# Reviewing a minibinder against TsaE

The target was TsaE from a PVC group bacterium, a protein involved in making the tRNA modification threonylcarbamoyladenosine.

Target sequence: MLSAGSKKISKFSSSLEETAEIGRSIAKDLAPGAIVAFFGDLGAGKTTLIKSLAAELTGIDPHEVSSPTFTYLHIYKGTGLVYHFDLYRLENATDFLERGFDEFFDAGGICLIEWAERIDPILPEHAHRIEIKHQDENNRIFTFYEKNHV

The site was a largely acidic surface of helices and loops. Target Glu98, Asp102, Glu103, Asp106, Asp120 and Glu125 supplied the charge, while Leu97, Pro121 and Ile122 offered nonpolar surface.

Starting minibinder, 91 residues: MDRRSRRIRRRLRRALRASSDPLEALLSFAIAEFRRIEDPREIRRAYRAIAREFLEREGGVLSREELRRYYAALRRVFLAFEAERRRRRAR

The predicted pose of the binder on its target:
Amino acid sequence: MLSAGSKKISKFSSSLEETAEIGRSIAKDLAPGAIVAFFGDLGAGKTTLIKSLAAELTGIDPHEVSSPTFTYLHIYKGTGLVYHFDLYRLENATDFLERGFDEFFDAGGICLIEWAERIDPILPEHAHRIEIKHQDENNRIFTFYEKNHV
Amino acid sequence: MDRRSRRIRRRLRRALRASSDPLEALLSFAIAEFRRIEDPREIRRAYRAIAREFLEREGGVLSREELRRYYAALRRVFLAFEAERRRRRAR
């Protein structure tokens, strides 16, 4: 569940190419140590966004990017370092901690986290939060929540 | 789970049960534990044990916003101790 009180900005996409362009745009604003948390269902739009984002951050071929699913974590190394989590099958935040995955938040790479609601109570405050809703086959709404600043 | 982690979790449960202020109890407990540890890797293990027990005990009691706030406070304390211990090792 997303934080109340955060500002939000929505971007719309009507094609897979527009979605890929959004991913590349996000990548340009990220620095080592950043955390990008994706909320919502798996879908073709989310896959395209994450492929373009990871490829831009690392220089790897987007076709080498795939959701980890039952392995929880894929690591991509190239010109940058990306830790790609898929937490769909994760039970809860304590399971994440038990597996030691919290170390990746501080490991100097960029974390991309699918199904981030599974670890909502332990997601670092500085994480970028992106909600993805698909309207139909070709239309997506990407809602960006600003980090809380206190 | 190792022996220290099991001991930490038992002692934290007791501290939380005895306190009317779960945030104060959590942070006081964590600070006391981290002060006794020199190895930053062991501080992270203690932090995980504390976080897991807190989440399991308070996850259904505290609001989602409170839980995030309390966990964030714990994490800030952990990072401060971990960084300080790393600086000691570099000297």

The binder met this site with its arginine-rich third and fourth helices. Each trial was compared with the parent, meaning the best design up to that point. All structures and outcomes were computed, so statements about binding describe the quality of a predicted interface, untested by experiment.

## Trial 1: Tyr71Arg

Binder Tyr71, on helix 4, rested against target Ile122. With arginine in its place, computed binding went down sharply. The variant could not be placed reliably on the target, possibly because a flexible, charged side chain suited this nonpolar spot poorly.

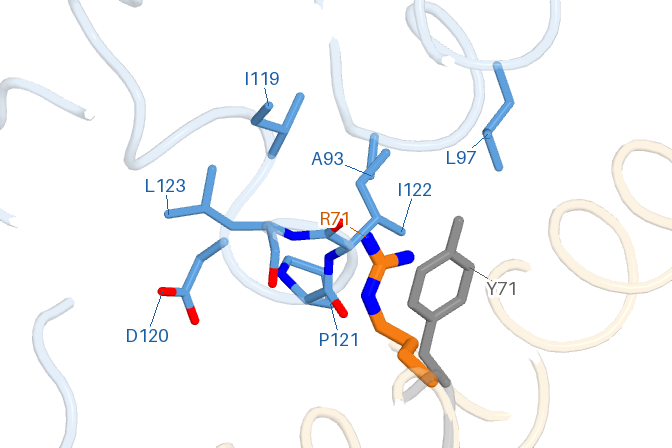
Tyr71Arg laid onto the parent's pose near target Leu97, Pro121 and Ile122, with the old side chain gray, the new one orange and target residues blue. Dashes in these pictures mark polar contacts in a single prediction; some don't hold up in repeat predictions, and the text doesn't count them.

## Trial 2: Tyr47Phe

This swap removed the hydroxyl from binder Tyr47, a helix 3 residue that grazed target Asp102. Computed binding held steady, and the parent was kept. Phenylalanine made the same marginal contact, suggesting that the hydroxyl contributed little.

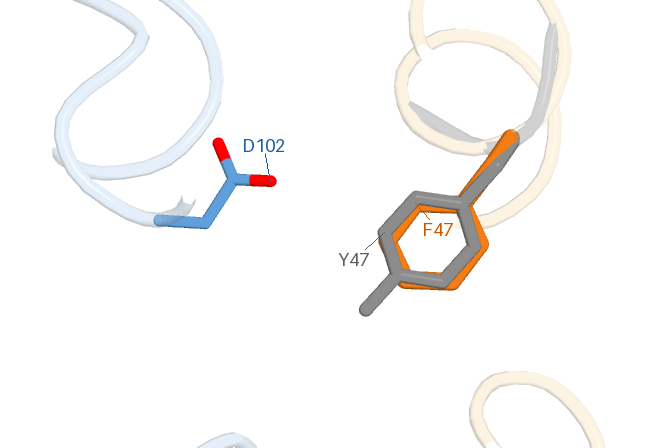
Tyr47Phe beside target Asp102.

## Trial 3: Arg48Ala and Arg52Pro

On binder helix 3, Arg48 lay against target Gly100 and formed salt bridges with Asp102 and Glu103. Binder Arg52 covered target Thr94 and Leu97 and paired with Glu98. Replacing them with alanine and proline was computed to be strongly unfavorable. No dependable pose emerged. Lost charge pairing and proline's tendency to break helices were both plausible causes.

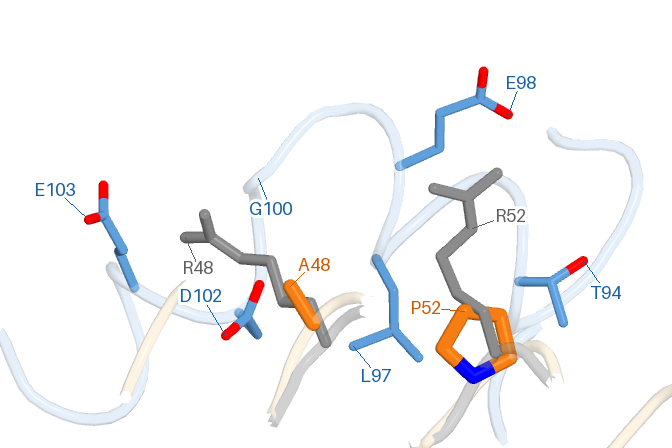
Arg48Ala and Arg52Pro laid onto the parent's pose near target Leu97, Glu98, Asp102 and Glu103.

## Trial 4: Arg44His and Ala72Tyr

Binder Arg44, on helix 3, bridged to target Asp102 and Asp106 and touched Glu103, while binder Ala72, on helix 4, met target Glu125. When both were swapped, computed binding went down.

His44 hydrogen-bonded to Asp102 and still touched Glu103, but the salt bridges were gone. Tyr72 spread over target Leu123, Pro124 and Glu125, hydrogen-bonding to the Glu125 backbone. Binder Arg48 and Leu55 also lost contact with target Gly100 and Pro121, respectively. The losses may have outweighed the added surface, though neither swap was tested alone.

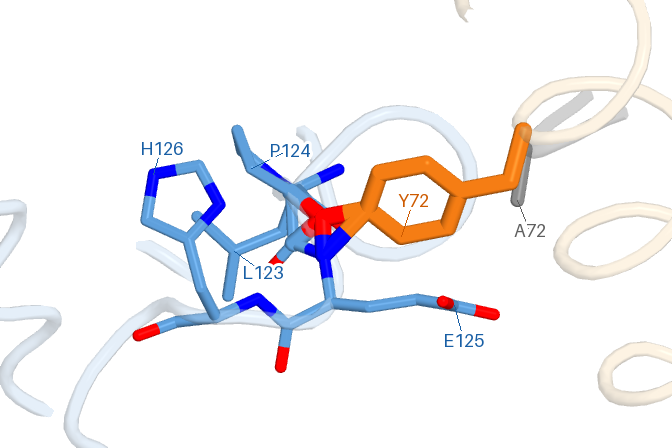
Ala72Tyr beside target Leu123, Pro124 and Glu125.

## Trial 5: Arg48Ala

Binder Arg48, the partner of target Asp102 and Glu103, was now cut back to alanine on its own. The swap was computed to be unfavorable. The pose shifted, bringing Ala48 against target Leu97 and Glu98, and binder Arg44 traded its salt bridge with target Asp106 for one with Glu103. Arg48 therefore seemed to help position helix 3. The milder loss than in trial 3 implied that proline had done additional harm there.

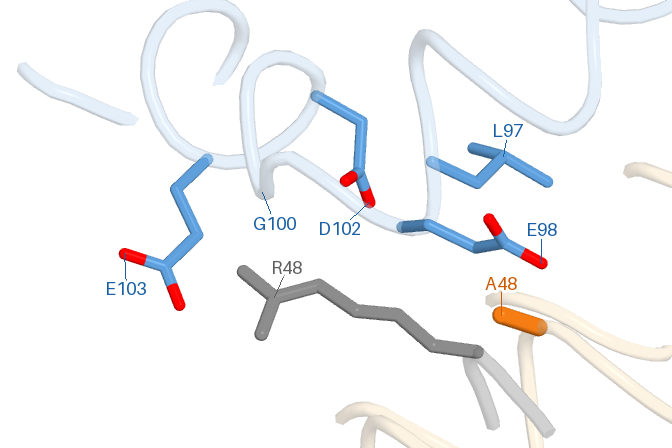
Arg48Ala with target Leu97, Glu98, Asp102 and Glu103.

## Trial 6: Arg48His

Histidine next replaced the same salt-bridging binder arginine. Computed binding went down. His48 touched and hydrogen-bonded to target Asp102 but did not reach Gly100 or Glu103. Together with the alanine result, this suggested a need for arginine's length and charge.

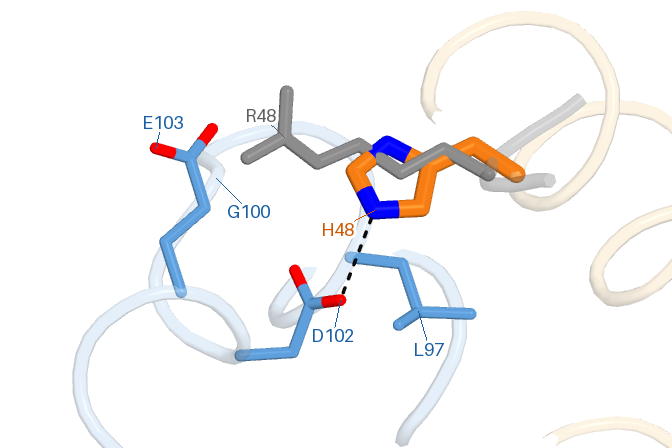
Arg48His with target Gly100, Asp102 and Glu103.

## Trial 7: Glu58Met

Binder Glu58, on helix 3, had no consistent contact with the target. Changing it to methionine sent computed binding up, and the variant became the parent. Met58 made no lasting contact either, so the contacts did not explain the gain. Removing a negative charge from a binder facing an acidic site may have helped.

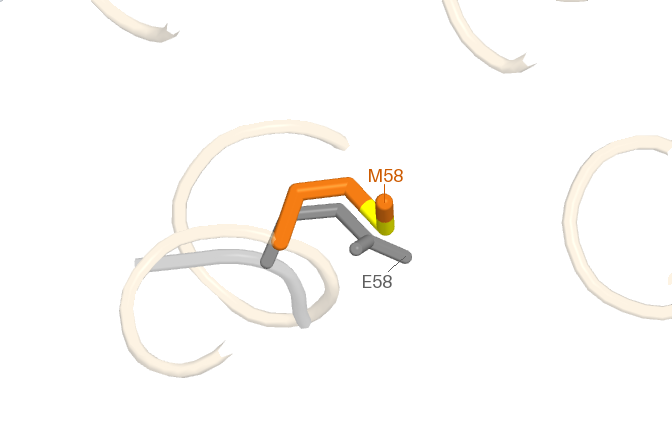
Glu58Met, with no target residue near enough to draw.

## Trial 8: Tyr47Arg

Binder Tyr47, at the fringe of target Asp102, was changed to arginine. Computed binding went down steeply, and no reliable bound arrangement was found. Since phenylalanine had been tolerated, the ring probably provided packing that arginine could not, despite the acidic target residues nearby.

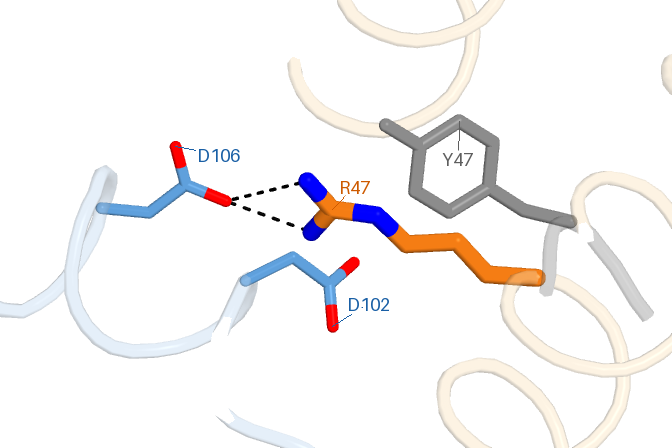
Tyr47Arg near target Asp102 and Asp106.

## Trial 9: Tyr71Gln

Glutamine replaced the binder Tyr71 ring that sat on target Ile122. This was computed to be highly unfavorable, leaving the pose uncertain. Glutamine is neutral, so charge alone could not account for both losses at this position. The missing ring was a likelier common cause.

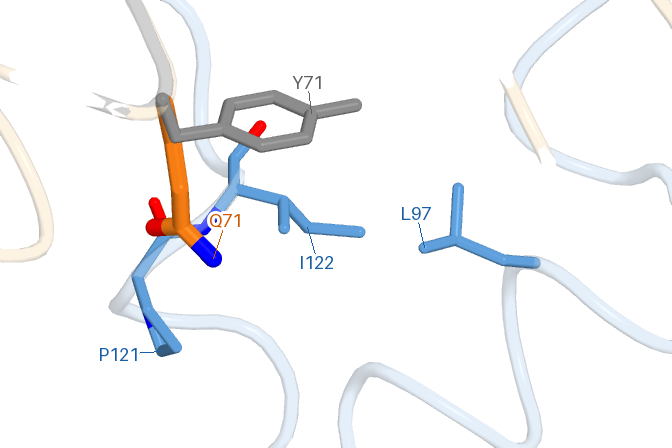
Tyr71Gln laid onto the parent's pose near target Leu97, Pro121 and Ile122.

## Trial 10: Glu56Asp and Arg64Leu

In the parent, binder Glu56 on helix 3 brushed target Thr94, and binder Arg64 on helix 4 formed a salt bridge with target Asp120. The paired swaps left computed binding essentially unchanged and were not kept.

Asp56 hydrogen-bonded to Thr94, and Leu64 settled against target Asp120 and Pro121, while binder Arg68 lost its packing against Asp120. The new contacts may have roughly offset those given up.

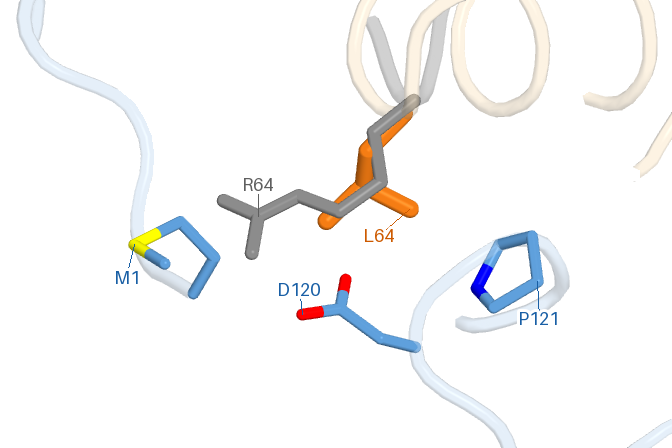
Arg64Leu near target Met1, Asp120 and Pro121.

## Trial 11: Leu79Phe

Binder Leu79, on helix 4, only just reached target Asp106. Enlarging it to phenylalanine brought computed binding down. The ring gained no firmer contact, binder Arg75 lost its salt bridge to Asp106, and binder Glu82 came close to that same acid. The extra bulk apparently disturbed the neighboring charge pairing.

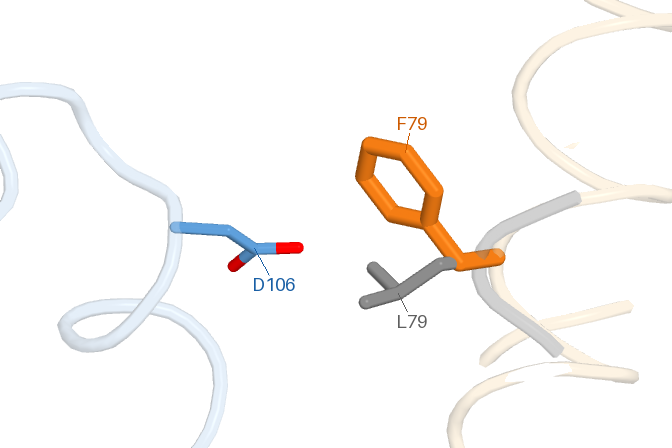
Leu79Phe beside target Asp106.

## Trial 12: Arg64Glu

This swap reversed the charge of binder Arg64, which paired with target Asp120. The reversal was computed to be unfavorable. Glu64 sat near Asp120, presumably turning attraction into repulsion. Leucine had been tolerated in trial 10, so adding an acid seemed more costly than simply losing the bridge.

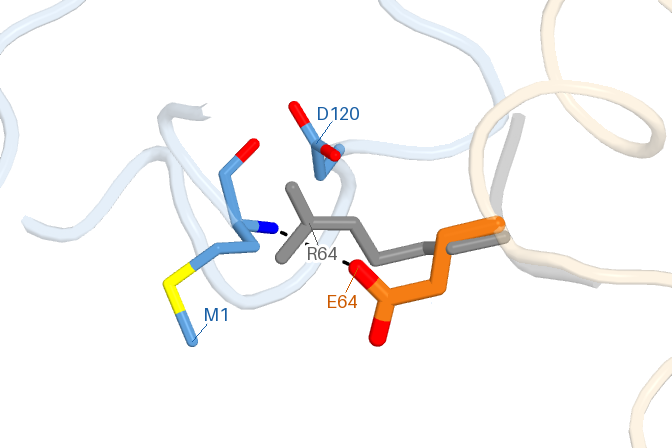
Arg64Glu near target Met1 and Asp120.

## Trial 13: Leu79Arg

Arginine took the place of binder Leu79, at the edge of target Asp106. Computed binding went down, even though Arg79 lay against Asp106 and formed a salt bridge with it. The contacts left this unexplained. With phenylalanine also disfavored, leucine may simply have fitted the binder's local structure better.

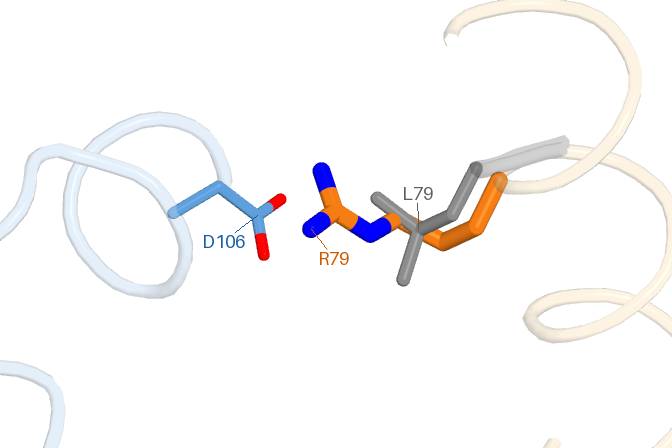
Leu79Arg beside target Asp106.

## Trial 14: Tyr71His

Binder Tyr71, still against target Ile122, was swapped for histidine. Computed binding went up by a large margin, and this design, which also carried Met58, became the parent.

His71 retained the Ile122 contact, and binder Tyr47 now leaned on target Leu97. A smaller aromatic ring may have preserved the flat packing surface that arginine and glutamine could not replace, while letting neighboring residues fit more closely.

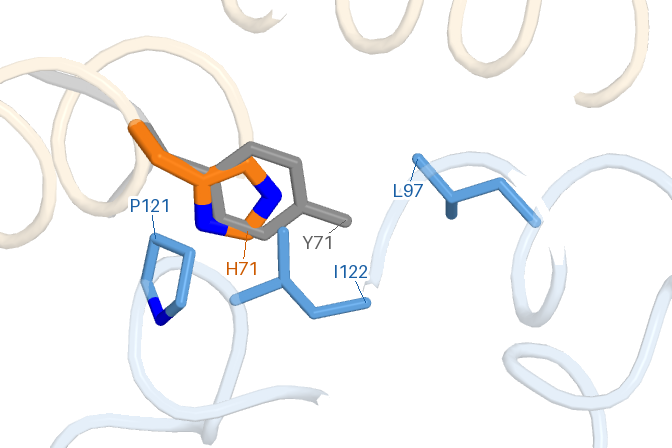
Tyr71His with target Leu97, Pro121 and Ile122.

## Trial 15: Arg52Met and Arg64Leu

Binder Arg52 lay across target Thr94, Leu97 and Glu98, with a salt bridge to Glu98. Binder Arg64 by now only skimmed target Asp120. Swapping them for methionine and leucine was computed to be favorable, and both swaps were kept.

Met52 covered the same residues without the salt bridge, and Leu64 rested on target Asp120 and Pro121. Binder Arg68 gained a hydrogen bond to the backbone of target Met1 but lost packing against Asp120, and binder Arg48 lost a hydrogen bond to the backbone of target Gly100. Nonpolar side chains plausibly suited the surface around Leu97 and Pro121. Neither swap could be credited alone, since trial 10 had tested Leu64 with a different partner and parent.

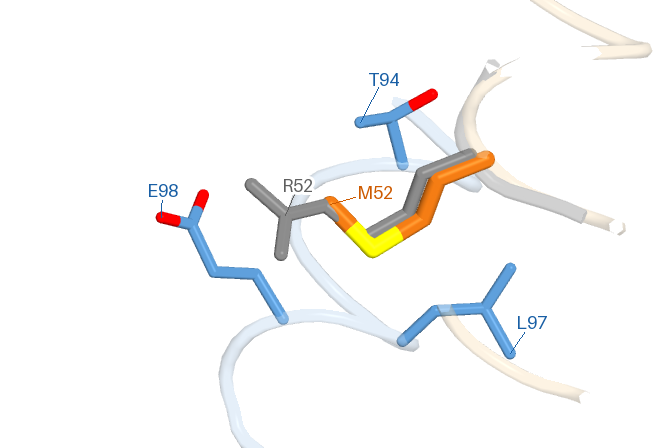
Arg52Met with target Thr94, Leu97 and Glu98.

## The design with Arg52Met, Glu58Met, Arg64Leu and Tyr71His

Trial 15 produced the best design overall, with computed binding far above that of the start and a confidently predicted interface.

Final sequence: MDRRSRRIRRRLRRALRASSDPLEALLSFAIAEFRRIEDPREIRRAYRAIAMEFLERMGGVLSLEELRRYHAALRRVFLAFEAERRRRRAR

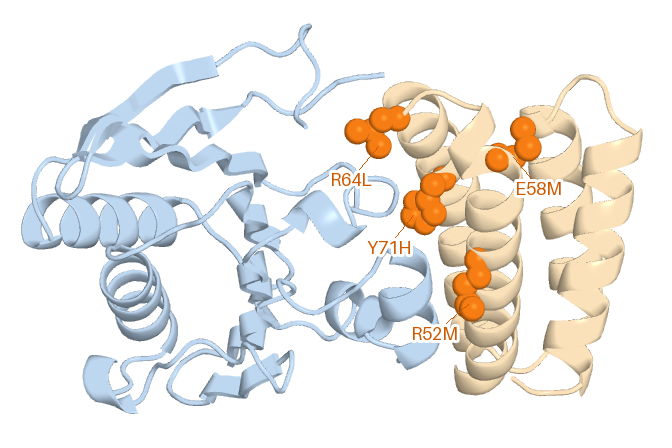
The final complex, with the target pale blue, the binder pale orange and the side chains changed by Arg52Met, Glu58Met, Arg64Leu and Tyr71His as orange spheres.

The predictions favored arginines facing the target's acids. Binder Arg44 paired with target Asp102 and Asp106, Arg48 with Asp102, Arg68 with Asp120, Arg75 with Asp106, and Arg76 with Glu125. Of these, only Arg48 was tested in isolation, and neither alanine nor histidine matched it.

Around target Leu97, Pro121 and Ile122, the predictions favored rings and nonpolar side chains on the binder: histidine ahead of tyrosine at 71, tyrosine or phenylalanine at 47, and methionine at 52 together with leucine at 64. Away from direct contact, they preferred methionine to glutamate at 58.

They disfavored losing the ring at binder position 47 or 71, proline at 52, an acid at 64, the combination of His44 and Tyr72, and phenylalanine or arginine in place of Leu79. Although the site was acidic, each newly introduced arginine lowered computed binding, so the favored binder kept its central salt bridges and met the nonpolar patch with well-fitting, largely uncharged side chains.